The surface of the addiction module toxin RelE that this antibody Fv covered was formed by helices and neighbouring strands, with hydrophobic side chains interspersed among charged ones. All structures and changes in binding described here were computed, and none was measured.

RelE sequence: MTYSLRIRIEAEQDLSEAYHYYQDCRAGLGDEFLLCIEATLATITRQPSLYISVHRNVHRALIHRFPFGVFYFVEDDHIIVVAVMHMRRSPQFWRERVN

Starting Fv: VH: EVQLVQSGAEVKKPGSSVKVSCKASGGIFRNYSISWVRQAPGQGLEWMGVIIIFNGRTNYAQKFQGRVTITADESTSTAYMELSSLRSEDTAVYYCARRLVYNNILNKPTYWGQGTLVTVSS VL: NFMLTQPHSVSESPGKTVTISCTRSSGSIGLQPVQWYQQRPGSAPTTVIYDDTKRPSGVPDRFSGSIDSSSNSASLTISGLKTEDEADYYCQSYGLINFAAVFGGGTKLTVL

Predicted complex (target, then binder):
């Protein structure tokens, strides 16, 4: 089955904040972060059931190199990315997005 | 029923500024983004930037960074694009385009304004 | 940043089928929705395909969109080609952040 991936605005904001944080650390590091995100998103799109559920129908995919998880659920033929968060953040911060 | 109506054509001198308006009707204005796209004579479509209405975030193409300002007025459902330090190569038709942004699941097409011709001549 | 590459022109006879390609230079084409716009001379663009494959109301079903992950490309297919389909066609997609839109260079479709 072919899935369409859609990133919610809150998750886009998470990505933008992380990108700028890493760019402030070192020029180009945010670009490296986004490349790792893209690789994980491609894997999610090919095999959305690969990653375990962490709450109801929400799955978490850990990205390579950076301490972040991509949180998503599947609705019909769409994969909905709801959060991209640092692994030390409380689950509450993304759980409230999926009510 | 969705309409984007832009301000009329303008003739400007080099070094001046132009401000083009884009009034949106239909739907809830806060749920959208407004992009500005230009097209020089005989050329393709060139993205200039975007505003996300509900939070006012903007993003500008690097080529226009420092010269373009995009704003919106929710009370009038109108977006604006201002381009400063005009040059002759800024002669183009300027379009606004609207996309549903809230929830980021596209269930409606992009809608385009009619275009605004800006001519920059000495 | 990425680019979307389209052929400069395509031509085909009325009644035939034409396919216009749109190849993404980096990142997966399937990660962000692809739009297709038609622009007739002197007119504003109009949407013929959005969200990869969807047609707006009023767009004939002979217009179809598709994604090919293996070639990292999107395609606009117009079957039963009519002379009124003669126009410029642009693909468009997004980067991951800040709602940055990227347009293909455009394809001039000639119906001979």

Antibody residues are marked HC (heavy chain) or LC (light chain) and numbered sequentially along each chain; residues without a prefix belong to RelE. In the starting model, CDR-H2 met I9 and E12, CDR-H3 reached R8 and I80, and the light chain loops extended from L5 and R6 across the helices.

## Mutant 1

HC R57H, HC N103D and LC D51Y together made predicted binding much weaker than that of the starting design. The original residues supplied a salt bridge to E12, a hydrogen bond to R8 and a salt bridge to R6, respectively. Removing two complementary charges was a plausible cause, but the mutant could not be placed reliably on RelE, and the three effects were not separated.

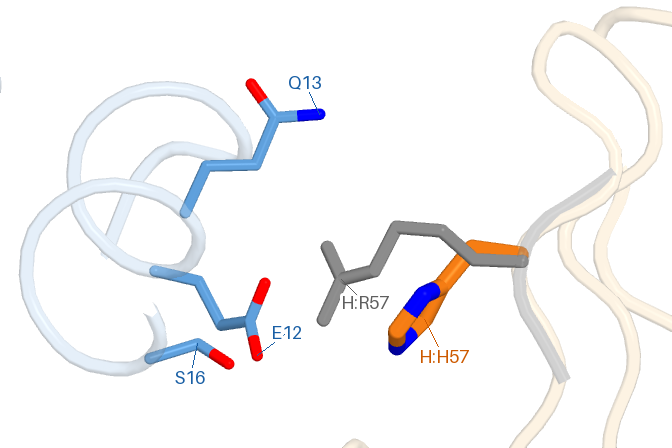
HC R57H, superimposed on the earlier pose, with E12, Q13 and S16; the old side chain is gray, the new one orange and RelE residues blue. In every panel, a dashed line is a polar contact in that particular model; the description keeps to bonds found in a majority of the models.

## Mutant 2

With HC R57L alone, the Fv was expected to be a much weaker binder. The CDR-H2 arginine had paired with E12 on a RelE helix, which an uncharged leucine cannot do. No dependable complex was obtained, suggesting that this charge pair helped to position the antibody.

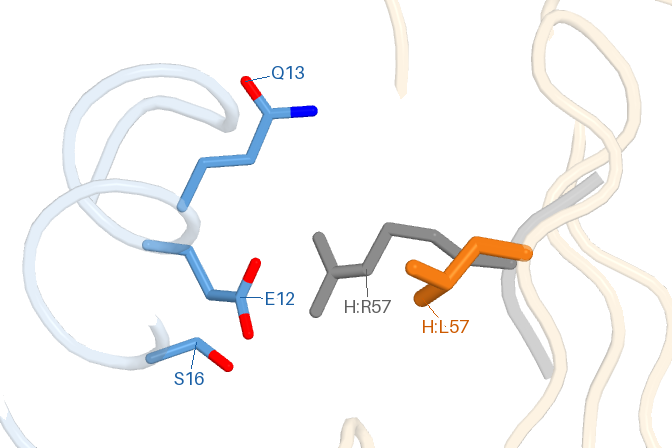
HC R57L, superimposed on the earlier pose, with E12, Q13 and S16.

## Mutant 3

HC N103W, in CDR-H3, gave much weaker predicted binding. The asparagine had formed a hydrogen bond to R8, a RelE loop residue. The bulky indole may not have fitted there, although the modelled complex was too uncertain to show this.

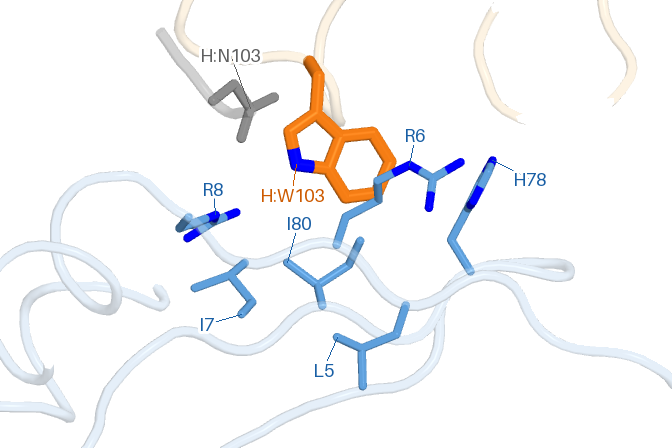
HC N103W, overlaid on the earlier pose, with L5, R6, I7, R8, H78 and I80.

## Mutant 4

Predicted binding was much weaker with LC G30D. This CDR-L1 glycine had no consistent contact with RelE, and the mutant had no well-defined binding mode, so contacts did not explain the result. The loop may have needed the small size or backbone freedom of glycine.

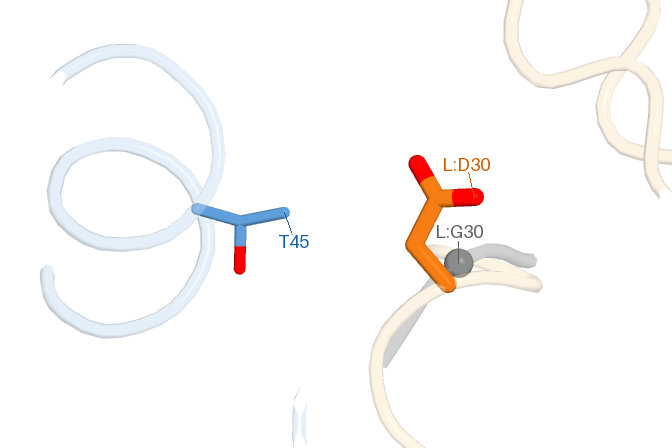
LC G30D with RelE T45.

## Mutant 5

The LC L96I mutant was expected to be a weaker binder. In CDR-L3, leucine had rested against E38 and L41. Isoleucine kept E38 but exchanged L41 for I7, L15 and L34, while HC R57 gained contact with Q13. The wider reach brought no benefit, perhaps because a β-branched side chain fitted this surface less well.

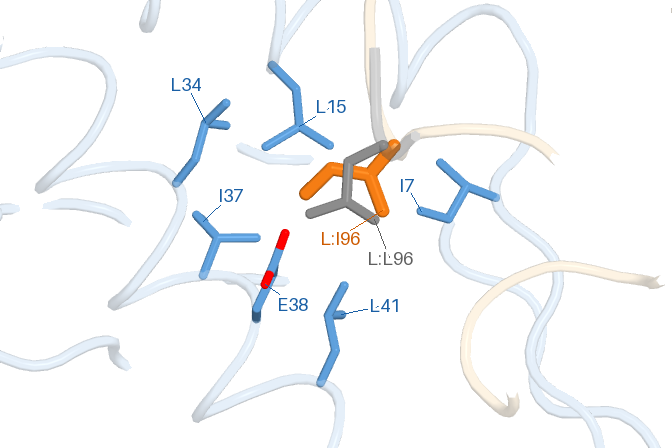
LC L96I with I7, L15, L34, I37, E38 and L41.

## Mutant 6

LC D52S left predicted binding essentially unchanged and was not retained. Neither aspartate nor serine at this CDR-L2 position held a steady contact with RelE, consistent with the charge contributing little in the starting design.

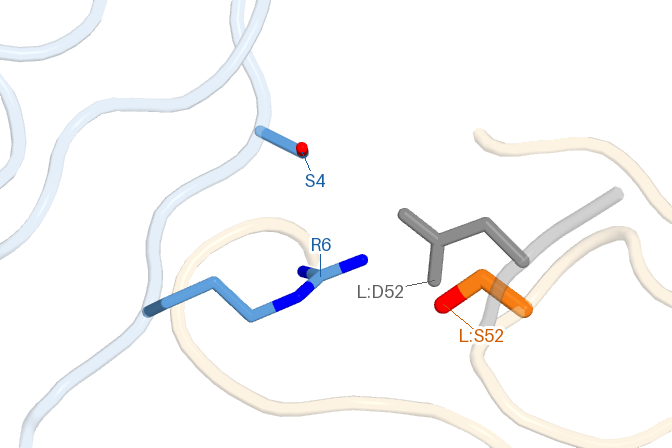
LC D52S with RelE S4 and R6.

## Mutant 7

Combining HC I52P, HC F54V and LC I97L made predicted binding much weaker. HC I52 had grazed I9, HC F54 had packed against it, and LC I97 had sat among L15, S16, Y19 and L34. Proline could have distorted CDR-H2, valine offered less surface than phenylalanine, and leucine changed the shape presented to the helices. With no reliable complex, none could be singled out.

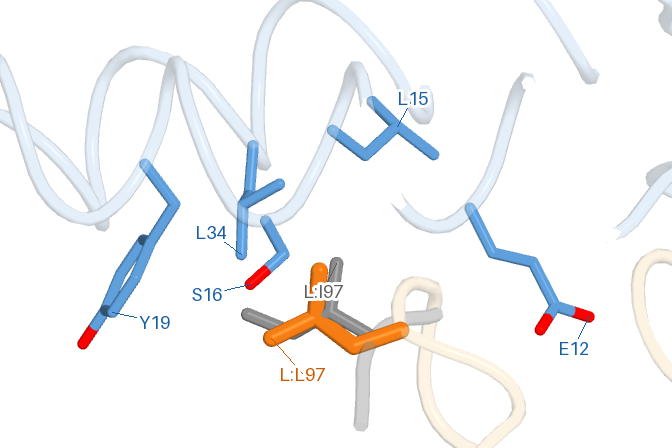
LC I97L with E12, L15, S16, Y19 and L34.

## Mutant 8

HC N103Y was expected to yield a weaker binder. Tyrosine packed against R8 in place of the asparagine's hydrogen bond. The penalty was smaller than for tryptophan, but both results suggested that a compact polar residue suited this site better than an aromatic ring.

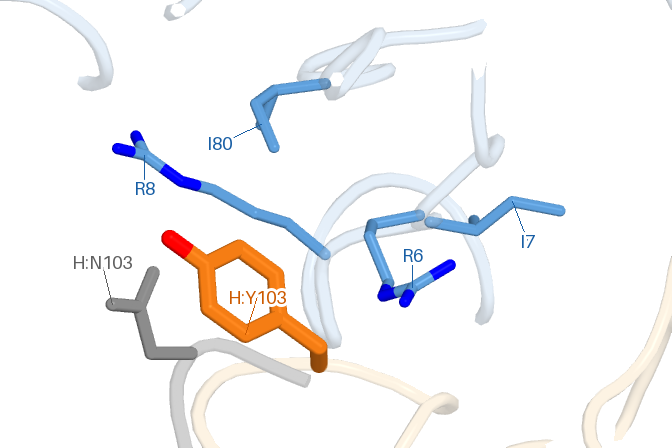
HC N103Y with R6, I7, R8 and I80.

## Mutant 9

With HC N104G, predicted binding was stronger, and this mutant became the best design so far. The asparagine had only brushed R8, whereas glycine formed a main-chain hydrogen bond with the backbone of I9. In addition, HC V101 now packed against I9, HC I105 reached R6, and LC D52 formed a salt bridge with R6. Removing the side chain probably let CDR-H3 settle closer to RelE.

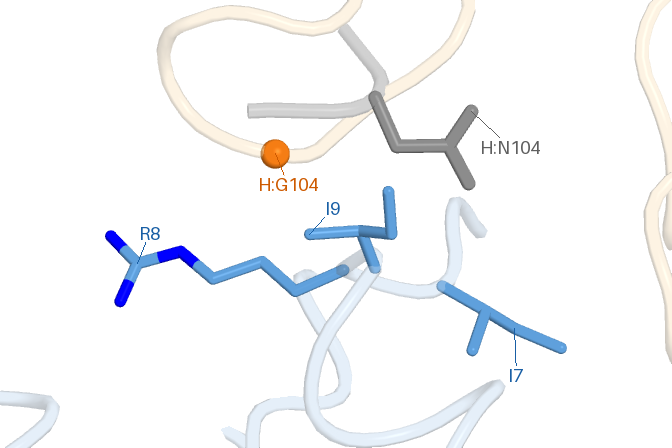
HC N104G with I7, R8 and I9.

## Mutant 10

Adding LC Q32R to the HC N104G design weakened predicted binding. The CDR-L1 glutamine had made marginal contact with R6 and I7; arginine lay against I7 and formed a salt bridge with E12. HC R57 lost its own bridge to E12 and instead packed and hydrogen-bonded with Q13, while HC N103 gained a backbone hydrogen bond to R8. The two antibody arginines may have competed for one carboxylate.

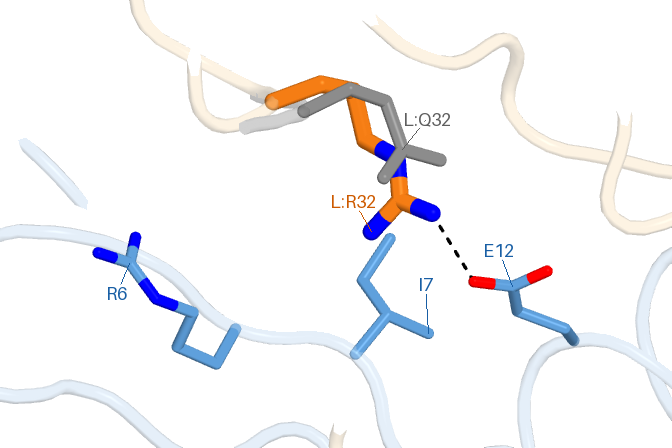
LC Q32R with R6, I7 and E12.

## Mutant 11

The mutant carrying HC R57L, HC G104D and LC A101E was expected to be a much weaker binder than the best design so far. Its placement on RelE was unresolved. HC R57L removed the charge that paired with E12 and had already been damaging alone. Aspartate might also have hindered the approach of HC G104 to the I9 backbone, whereas LC A101 had made no regular contact.

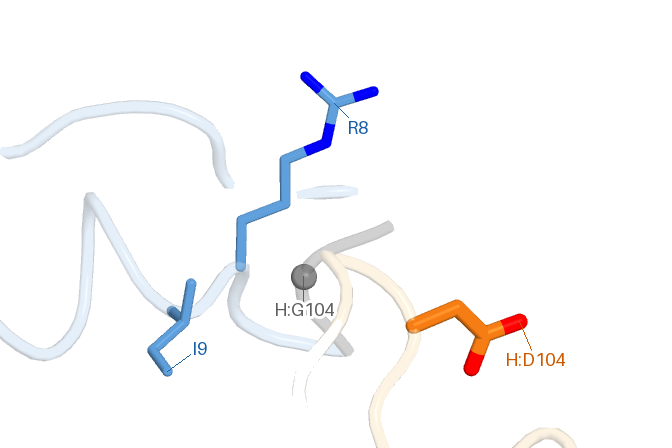
HC G104D, superimposed on the earlier pose, with R8 and I9.

## Mutant 12

Predicted binding was much weaker after HC R57Q, LC G27R and LC D52V. These substitutions removed charged partners of both E12 and R6, and put a long side chain where LC G27 had skimmed E38. No trustworthy complex emerged, so the loss of salt bridges remained a likely but unconfirmed explanation.

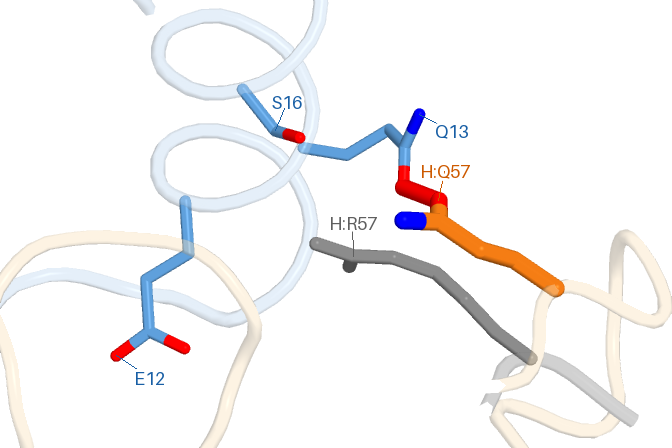
HC R57Q with E12, Q13 and S16.

## Mutant 13

HC L106I, in CDR-H3, led to weaker predicted binding. Leucine had no persistent contact with RelE, and isoleucine touched I9 only lightly. HC R57 gained packing with Q13 and HC N103 a backbone hydrogen bond to R8, but the salt bridge from LC D52 to R6 was lost. The altered branching may have shifted the loops at the expense of that pair.

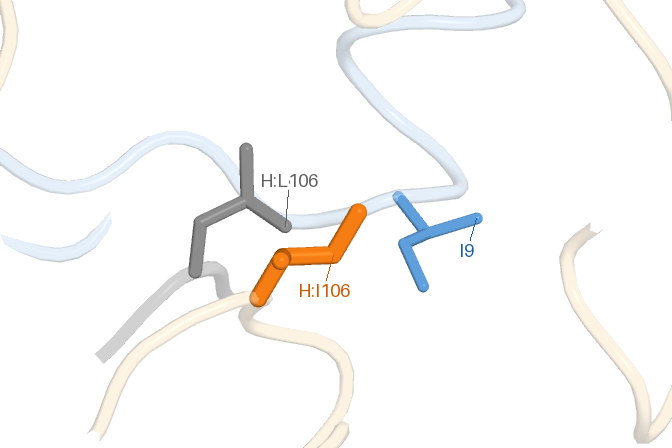
HC L106I with RelE I9.

## Mutant 14

HC N103L, LC G30T and LC I97P were together expected to give a much weaker binder. In the best design so far, HC N103 lay at the fringe of R8, and LC G30 at that of L5 and R6, while LC I97 packed against L15, S16, Y19 and L34. Proline could have disrupted that packing and threonine could have strained CDR-L1, but the binding mode was too uncertain to assign a cause.

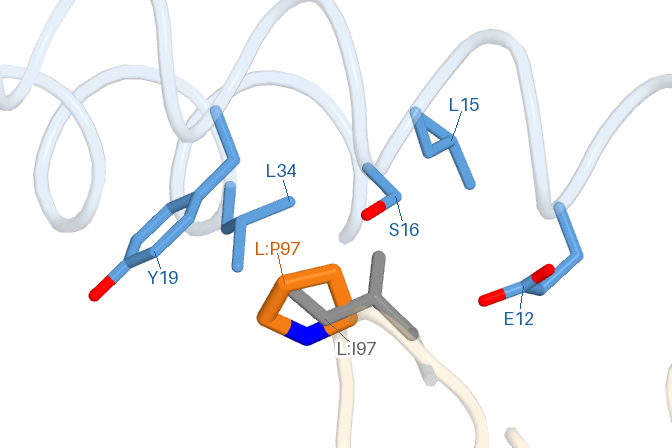
LC I97P, overlaid on the earlier pose, with E12, L15, S16, Y19 and L34.

## Mutant 15

HC N55L, HC R99G and HC L100E together made predicted binding stronger, and all three were carried forward with HC N104G. HC N55 had grazed Q13, and leucine lightly touched I9 as well. Neither CDR-H3 position contacted RelE steadily before or after substitution. These small differences did not explain the gain; a more hydrophobic neighbour for I9 or a better-organised CDR-H3 was possible, but no substitution was tested alone.

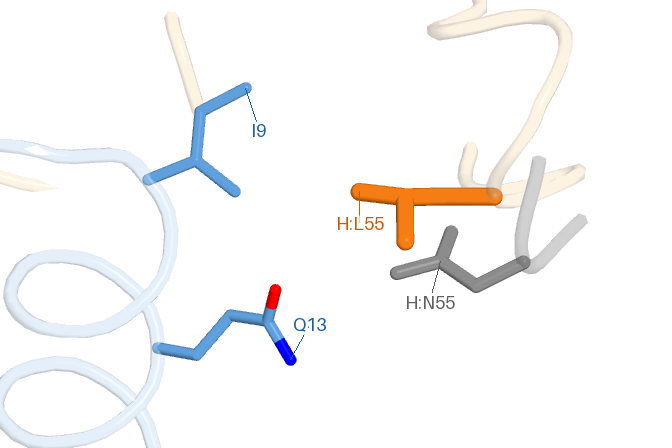
HC N55L with I9 and Q13.

## Mutant 16

With HC N107G, LC S28D and LC K54N, the Fv was expected to be a much weaker binder than mutant 15. Of the three positions, only LC 28 reached RelE: serine brushed A42, and aspartate brushed E38 too, bringing like charges together. Elsewhere, R6 lost both its packing with LC P33 and its salt bridge with LC D52. Repulsion and an indirect loosening around R6 may both have contributed.

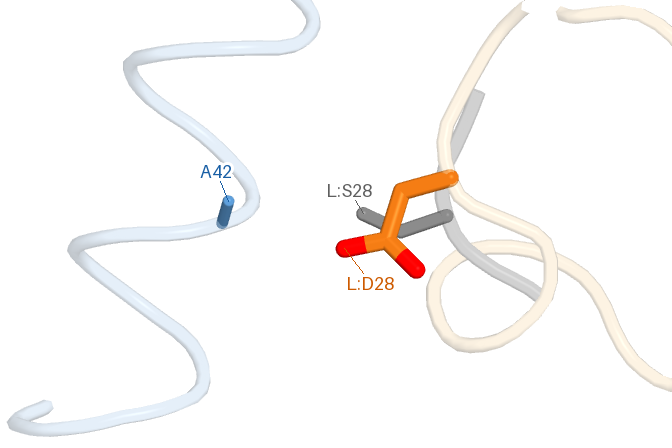
LC S28D with RelE A42.

## Mutant 17

HC G56D, HC L106I and LC Q32R resulted in weaker predicted binding than that of the best design so far. Neither heavy chain position engaged RelE consistently, before or after. LC Q32R exchanged faint contacts with R6 and I7 for a salt bridge to E12, which apparently did not offset the costs of the combination. Both HC L106I and LC Q32R had been unfavourable individually.

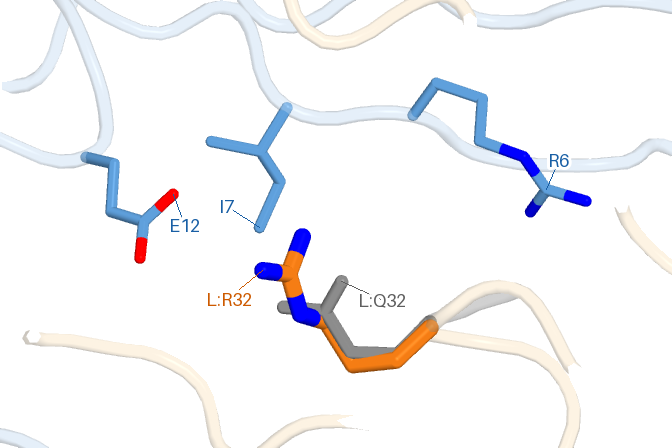
LC Q32R in the triple mutant, with R6, I7 and E12.

## Features favoured by the predictions

The best design overall was mutant 15, which differed from the start by HC N55L, HC R99G, HC L100E and HC N104G. Its interface was modelled with confidence, and it was expected to be a much stronger binder than the starting Fv.

Final Fv: VH: EVQLVQSGAEVKKPGSSVKVSCKASGGIFRNYSISWVRQAPGQGLEWMGVIIIFLGRTNYAQKFQGRVTITADESTSTAYMELSSLRSEDTAVYYCARGEVYNGILNKPTYWGQGTLVTVSS VL: NFMLTQPHSVSESPGKTVTISCTRSSGSIGLQPVQWYQQRPGSAPTTVIYDDTKRPSGVPDRFSGSIDSSSNSASLTISGLKTEDEADYYCQSYGLINFAAVFGGGTKLTVL

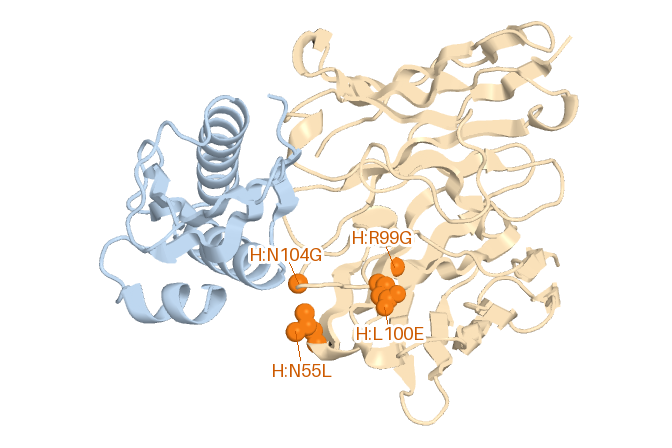
The final complex, with RelE in pale blue, the Fv in pale orange and the side chains that differ from the start as orange spheres.

The predictions favoured complementary charges at two sites: arginine at HC 57 for E12, and aspartates at LC 51 and LC 52 for R6, the second pairing only after HC N104G. In CDR-H3, they favoured a compact polar residue at HC 103 beside R8, and glycine at HC 104 for backbone bonding to I9.

Hydrophobic side chains carried most of the remaining interface, although few were tested individually. HC F54, HC V101 and LC F99 surrounded I9; HC I105 lay against R6, R8 and I80; and LC P33 also covered R6. LC L31 and LC L96 met E38, with LC L31 extending to L5 and L41, while LC I97 occupied the helical patch around L15, Y19 and L34. LC N98 added hydrogen bonds to E12 and S16.

The predictions disfavoured removing the charge at HC 57, placing large aromatics at HC 103, replacing LC G30 with aspartate, and offering E12 a second arginine from LC 32. Even leucine-to-isoleucine exchanges at LC 96 and HC 106 weakened predicted binding, suggesting that new contacts on this surface were of little value when they displaced existing ones.